# Changes to a nanobody against ribonuclease T1

The target is ribonuclease T1 from Pleosporales: MRFFAMTALLGLSVSALPTVENSVVARSASPEAIAEAVAESARLYARGKDIKYASMPSSNAACPATARYGAHTYTDNQIKVAFLGGAGLTAEGKQLGTNAYPHKYNSNQVLPNGCGSETQEFPILFDNDLYTGGSVQEVPDRVLYEAKDKGKNLLIKYCGVIRHGDGRDFVNCP

The starting nanobody, numbered sequentially along its chain, is: QVQLVESGGGLVQAGGSLRLSCAASGSTFSTRTMGWYRQAPGKQRELVAAITNNGFTIYADSVKGRFTLSRDNAKNTVYLQMNSLKPEDTAVYYCNVLGPTDYWGQGTQVTVSS

Folding the sequences together gives this model.
Amino acid sequence: MRFFAMTALLGLSVSALPTVENSVVARSASPEAIAEAVAESARLYARGKDIKYASMPSSNAACPATARYGAHTYTDNQIKVAFLGGAGLTAEGKQLGTNAYPHKYNSNQVLPNGCGSETQEFPILFDNDLYTGGSVQEVPDRVLYEAKDKGKNLLIKYCGVIRHGDGRDFVNCP
Amino acid sequence: QVQLVESGGGLVQAGGSLRLSCAASGSTFSTRTMGWYRQAPGKQRELVAAITNNGFTIYADSVKGRFTLSRDNAKNTVYLQMNSLKPEDTAVYYCNVLGPTDYWGQGTQVTVSS
Repeated sequence: MRFFAMTALLGLSVSALPTVENSVVARSASPEAIAEAVAESARLYARGKDIKYASMPSSNAACPATARYGAHTYTDNQIKVAFLGGAGLTAEGKQLGTNAYPHKYNSNQVLPNGCGSETQEFPILFDNDLYTGGSVQEVPDRVLYEAKDKGKNLLIKYCGVIRHGDGRDFVNCP
Repeated sequence: QVQLVESGGGLVQAGGSLRLSCAASGSTFSTRTMGWYRQAPGKQRELVAAITNNGFTIYADSVKGRFTLSRDNAKNTVYLQMNSLKPEDTAVYYCNVLGPTDYWGQGTQVTVSS
């Protein structure tokens, strides 16, 4: 295996169990190794919903100028990257940065795709990079998607791009 | 934790082809969007292509039409078919989940000679 890091970086060689007995086959393992294999399996299962995409970004989004930020057009590809990155984190139950993105969109603003109360927001950056958890003080724009838990599946629907307006409101980026 | 192995890199003449593979283990591969990234000397790592769990793909503009990303969920593997390679495609190629990560493997070197 090319990256030894999983076992070597742990240094402890500690592993979790999927089951006490059956995990031993793969790892020839101490109780700690079995416990780690089980915890790993539980963690992966908790993150393991199948994502179904009800819709995807398919066009550019043009964010209008505000007092603080010039007009900016996100390409279809930039929007897809942010959307897929955010949706993946939602499916894992993970959040980034001090503002804990992605998180619930808390505005009653009507969204273009009929998205509702289960809408999540995730930062979209002016450049082609994916948001990684830094400060959002200079990041006015968000990609929105609805995430509905359908038991085994997580149904994800693209809702649009929005910008923080000059007041308390968001503006759509058509 | 990163549980991904990249392979398939090498030296190839411009216009040639390579197929990269990324094998995953111990993860919920079937539920994740997977990405290929590349880093040329002195440059930041960039996303090249990504594929959702149900096979939807996106590509950086610089590779669109030349690279094809696919996945086999039964084998926990993604493949990057790289055709019509150019010297500017020379980089170390990395596979990872789409999204932030603190861990990167060794990658696989792709060198395209003119």

All structures and effects on binding here are computed, not measured.

1. Suppose the binder gets isoleucine in place of Leu98 and valine in place of Pro100. Is that an upgrade? No, a predicted downgrade. In the parent sequence, these CDR3 residues rest on a hydrophobic stretch of the target, Leu98 on Leu84 and Pro100 on Leu96, Leu130 and Thr132. The candidate has no reliable pose, suggesting that shape matters as well as hydrophobicity.

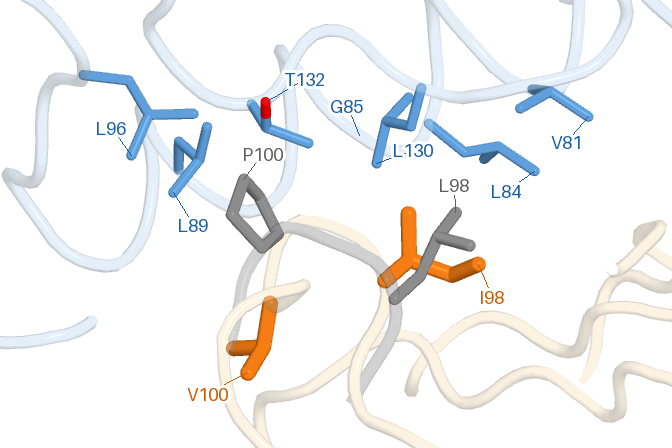
Isoleucine in place of Leu98 and valine in place of Pro100, with old side chains gray, new ones orange and target residues, including Leu84, Leu96 and Leu130, blue. Each close-up shows one of several predicted models, with close polar atoms joined by dashes; a bond that most other predictions lack is treated as absent in the text.

2. What does phenylalanine in place of Thr31 do to affinity? It raises predicted affinity. The CDR1 threonine touches target Asp50, whereas the ring, in a shifted pose, also reaches Ile51, Ala91 and Glu92, probably burying more surface. Target Val81 trades binder Leu47 and Ile58 for Leu98. This candidate becomes the parent sequence.

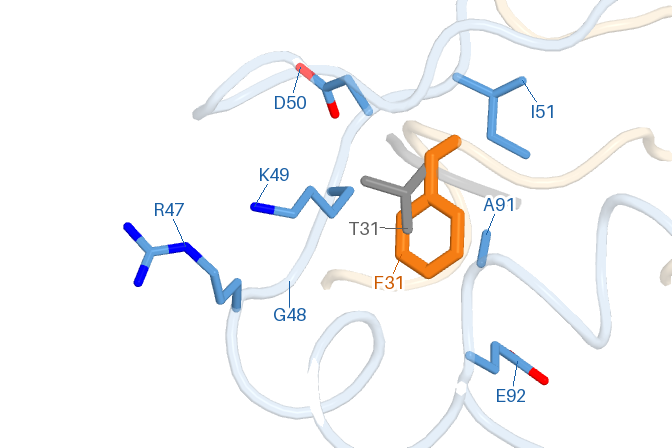
Phenylalanine in place of Thr31, with target Asp50, Ile51, Ala91 and Glu92.

3. How does a candidate with aspartate in place of Thr52 and isoleucine in place of Asn53 compare with the parent sequence? It probably underperforms by far. In CDR2, Thr52 lies against target Tyr53 and Leu84, and Asn53 hydrogen-bonds to the backbone of target Ile51. No dependable pose remains, perhaps because aspartate buries a charge or isoleucine's side chain cannot hydrogen-bond.

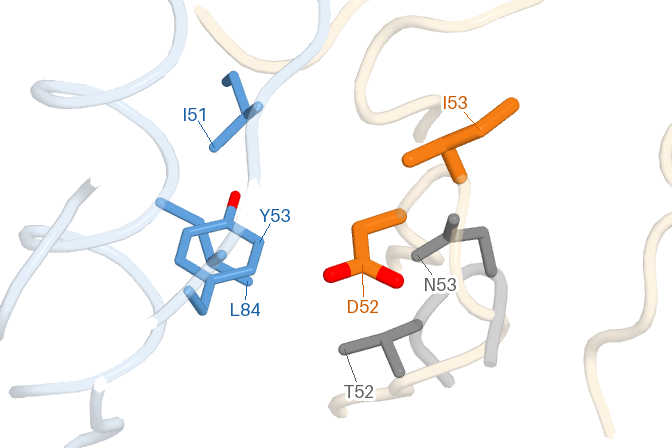
Aspartate in place of Thr52 and isoleucine in place of Asn53, with target Ile51, Tyr53 and Leu84.

4. Is binding lower or higher with arginine in place of Phe56 and phenylalanine in place of Tyr59? It is predicted to be much lower. In the parent's CDR2, Phe56 meets target Met56 and Lys80, and the Tyr59 backbone hydrogen-bonds to target Asn77. The candidate's placement is uncertain; arginine may repel the lysine, though neither change is tested alone.

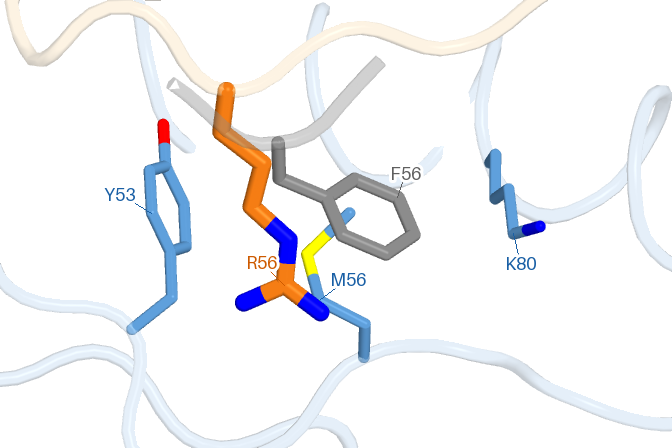
Arginine in place of Phe56, with target Tyr53, Met56 and Lys80.

5. Would aspartate in place of Asn54 and valine in place of Tyr59 be an upgrade? Yes, a predicted upgrade, and both are kept. Binder position 54 grazes target Tyr53 before, and Ile51 as well afterward. Val59 retains the hydrogen bond to target Asn77, which uses the binder's backbone. The pose shifts, but these contacts do not explain the gain.

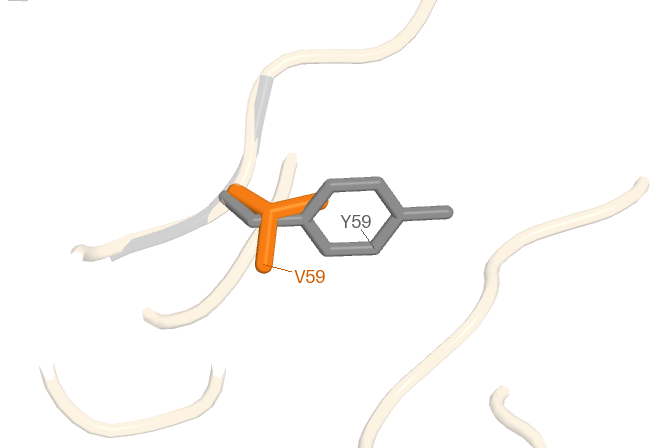
Valine in place of Tyr59, with the old binder laid onto the new pose.

6. What happens to affinity with arginine in place of Leu98? Predicted affinity drops sharply. The leucine nestles against target Val81 and Leu84, while the candidate cannot be placed with confidence. This nonpolar helix face probably offers nothing to offset a buried charge.

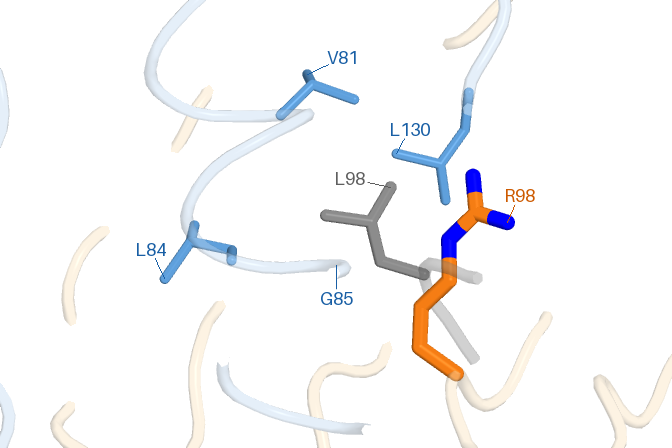
Arginine in place of Leu98, laid onto the parent's pose, with target Val81 and Leu84.

7. How does the binder fare with lysine in place of Gly99 and phenylalanine in place of Tyr103? It probably falls far short of the parent sequence. Gly99 only brushes target Leu130; lysine forms a salt bridge with target Glu92 but also approaches the like charge of target Lys94. Binder position 103 makes no lasting contact either way. The pose shifts, separating binder Phe31 from target Ala91 and Glu92, and binder Arg32 from target Gly88, which may outweigh the new bridge.

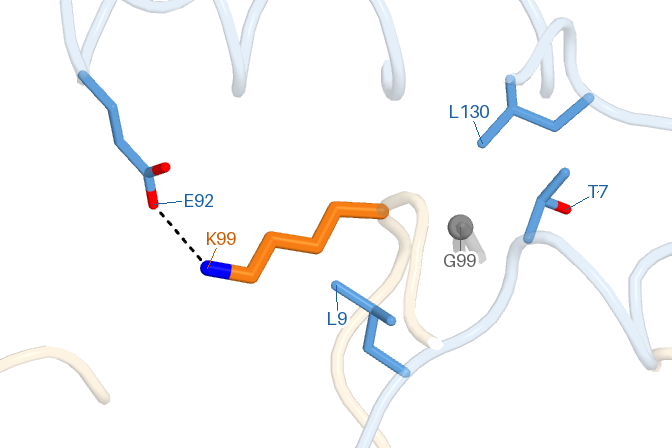
Lysine in place of Gly99, with target Glu92 and Leu130.

8. Is binding lower or higher with leucine in place of Phe31? Lower, by prediction. The ring covers target Ile51, Ala91 and Glu92, whereas leucine settles on Lys49 and Asp50. The pose moves, and binder Ile58 loses target Leu84. Leucine seems unable to span the gap between the target's strand and helix.

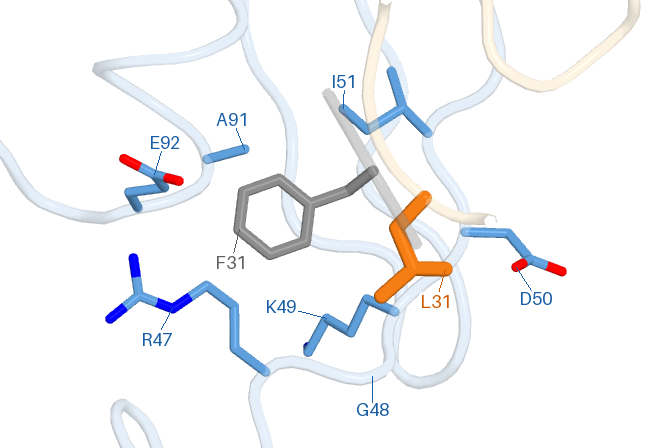
Leucine in place of Phe31, with target Lys49, Asp50, Ile51, Ala91 and Glu92.

9. Suppose methionine goes in place of Thr52 and tryptophan in place of Ile58. Is that an upgrade? No, a large predicted downgrade. Thr52 fits against target Tyr53 and Leu84, and Ile58 against target Asn77, Lys80 and Leu84. The candidate lacks a convincing pose, possibly because one or both bulkier side chains crowd this surface.

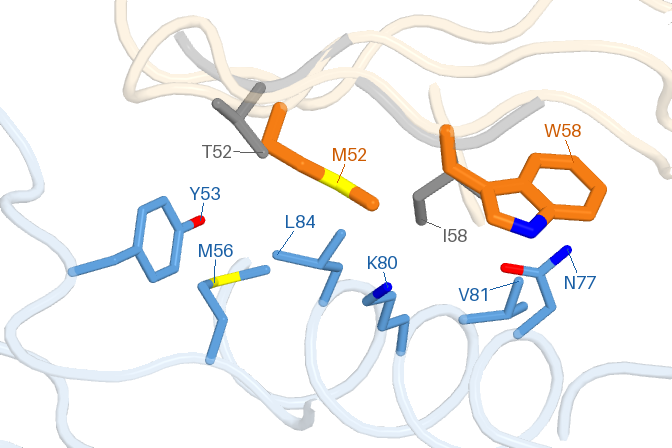
Methionine in place of Thr52 and tryptophan in place of Ile58, laid onto the parent's pose, with target Tyr53, Lys80 and Leu84.

10. What do proline in place of Arg32 and glutamate in place of Asp54 do to affinity? They greatly lower it in the prediction. Arg32 lies against target Gly88 and forms a salt bridge with Glu92, while Asp54 only skims target Ile51 and Tyr53. No trustworthy pose results. Proline cannot form that bridge and may distort CDR1, but glutamate could contribute too.

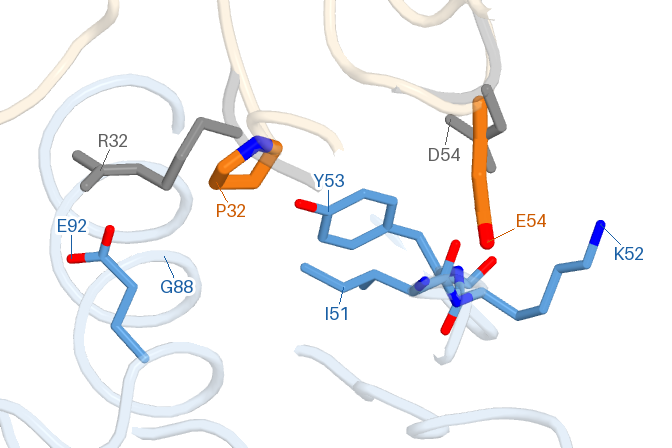
Proline in place of Arg32 and glutamate in place of Asp54, laid onto the parent's pose, with target Ile51, Tyr53, Gly88 and Glu92.

11. How does a candidate with tryptophan in place of Phe56 and lysine in place of Tyr103 compare with the parent sequence? It probably outperforms it, and both changes carry forward. Phe56 has no steady contact in this parent, whereas tryptophan reaches target Tyr53 and Met56. In the shifted pose, binder Asn53 leans on target Ile51, and binder Asp54 hydrogen-bonds to the backbone of target Tyr53. Position 103 still makes no stable contact, so the larger ring is the likelier, though unproven, cause.

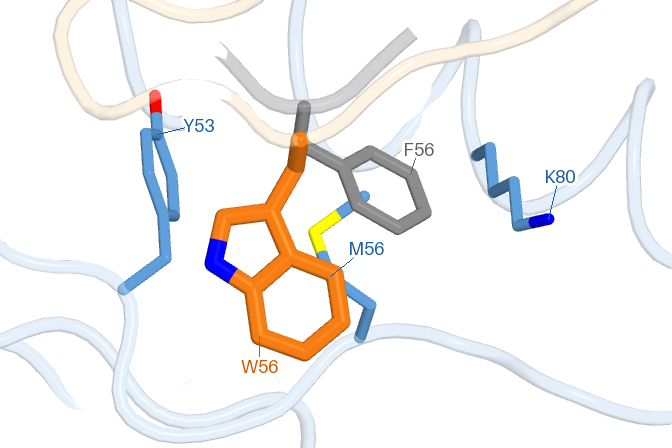
Tryptophan in place of Phe56, with target Tyr53, Met56 and Lys80.

12. Is binding lower or higher with proline in place of Leu98 and valine in place of Pro100? It is expected to be far lower. Leu98 covers target Val81 and Leu84, and Pro100 meets target Leu89, Leu96 and Thr132. The candidate's pose is unresolved; moving the proline may bend CDR3 away from these surfaces.

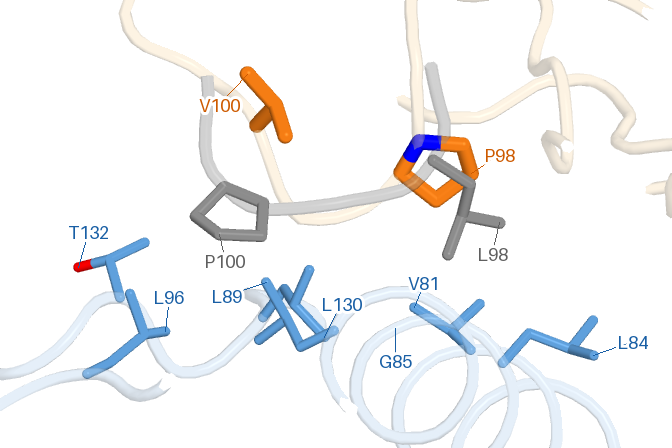
Proline in place of Leu98 and valine in place of Pro100, laid onto the parent's pose, with target Val81, Leu84, Leu89 and Leu96.

13. Would tyrosine in place of both Arg32 and Ile58 be an upgrade? No, a steep predicted downgrade. Arg32 pairs with target Glu92, and Ile58 sits among target Asn77, Lys80, Val81 and Leu84. The candidate has no credible placement, which could reflect the lost charge, crowding at the helix, or both.

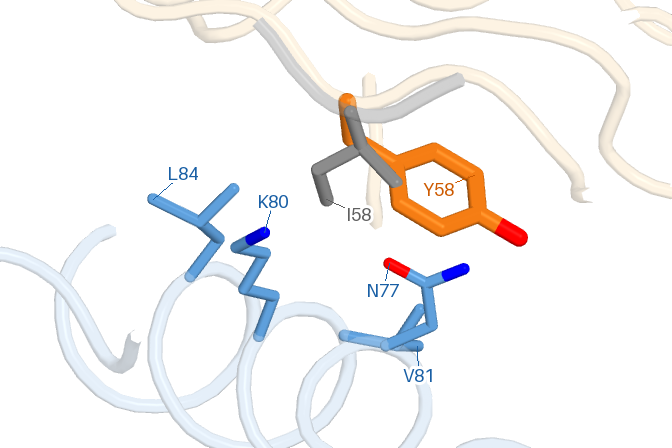
Tyrosine in place of Ile58, with target Asn77, Lys80, Val81 and Leu84.

14. What do aspartate in place of Asn53 and proline in place of Val59 do to affinity? They cut predicted affinity severely. Asn53 hydrogen-bonds to the backbone of target Ile51, and the Val59 backbone to target Asn77. Aspartate lacks asparagine's side-chain donor and proline lacks a backbone NH, so either may explain why no clear pose emerges.

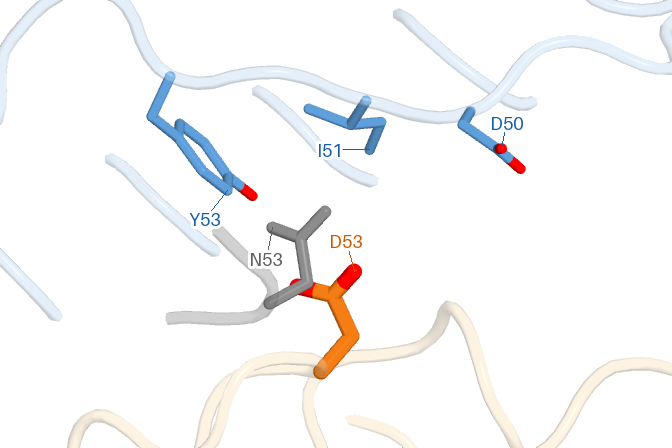
Aspartate in place of Asn53, with target Asp50, Ile51 and Tyr53.

15. How does the binder fare with valine in place of both Phe31 and Ile58? It probably underperforms the parent sequence. Phe31 contacts target Gly48, Ile51, Ala91 and Glu92, but Val31 merely grazes Asp50 and Ile51. Val58 keeps target Lys80 while losing Asn77, Val81 and Leu84. Both valines appear too short, although their effects are not separated.

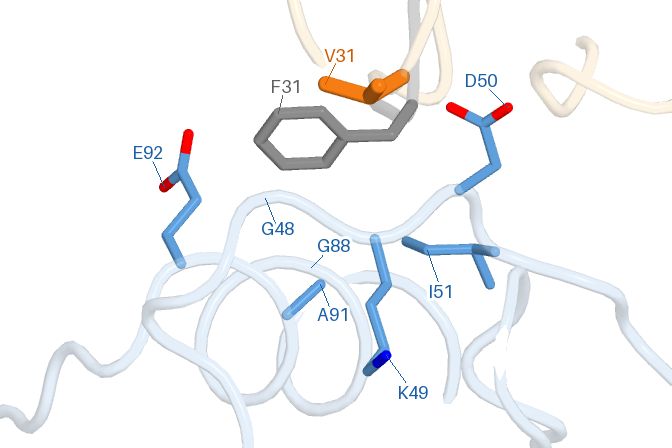
Valine in place of Phe31, with target Gly48, Asp50, Ile51, Ala91 and Glu92.

16. Is binding lower or higher with glycine in place of Phe31? Computed binding is lower. The ring's packing gives way to a faint touch on target Asp50. Binder Arg32 and Asn53 lose their packing against target Gly88 and Ile51, respectively, and binder Pro100 trades target Thr132 for Leu130. The ring may therefore also steady its neighbors.

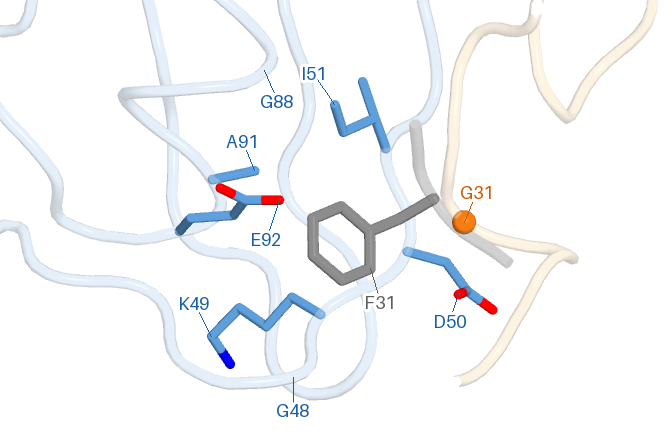
Glycine in place of Phe31, with target Asp50, Ile51, Gly88 and Glu92.

The best design is candidate 11, which carries Phe31, Asp54, Trp56, Val59 and Lys103 and is predicted to bind far better than the start: QVQLVESGGGLVQAGGSLRLSCAASGSTFSFRTMGWYRQAPGKQRELVAAITNDGWTIVADSVKGRFTLSRDNAKNTVYLQMNSLKPEDTAVYYCNVLGPTDKWGQGTQVTVSS

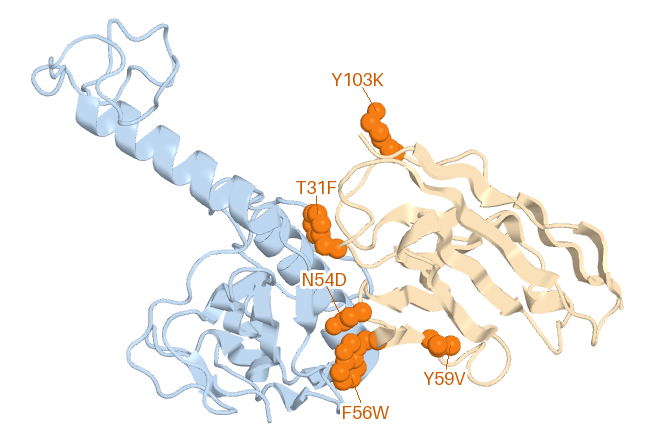
The final complex, with the target pale blue, the binder pale orange and side chains that differ from the start as orange spheres.

The predictions favor an aromatic ring at binder position 31, spanning target Ile51 and Ala91, beside an Arg32 that pairs with target Glu92. In CDR2, they favor compact Thr52, a broad ring at 56 against target Tyr53 and Met56, medium-sized Ile58 on the target helix, and hydrogen bonds from Asn53, Asp54 and the backbone of position 59. In CDR3, Leu98 and Pro100 suit the target's leucine-rich surface. They disfavor shrinking Phe31 or putting arginine at 98. Paired changes also caution against charge or bulk at 52, arginine at 56, aromatics at 58, lysine at 99 and new prolines at contact positions.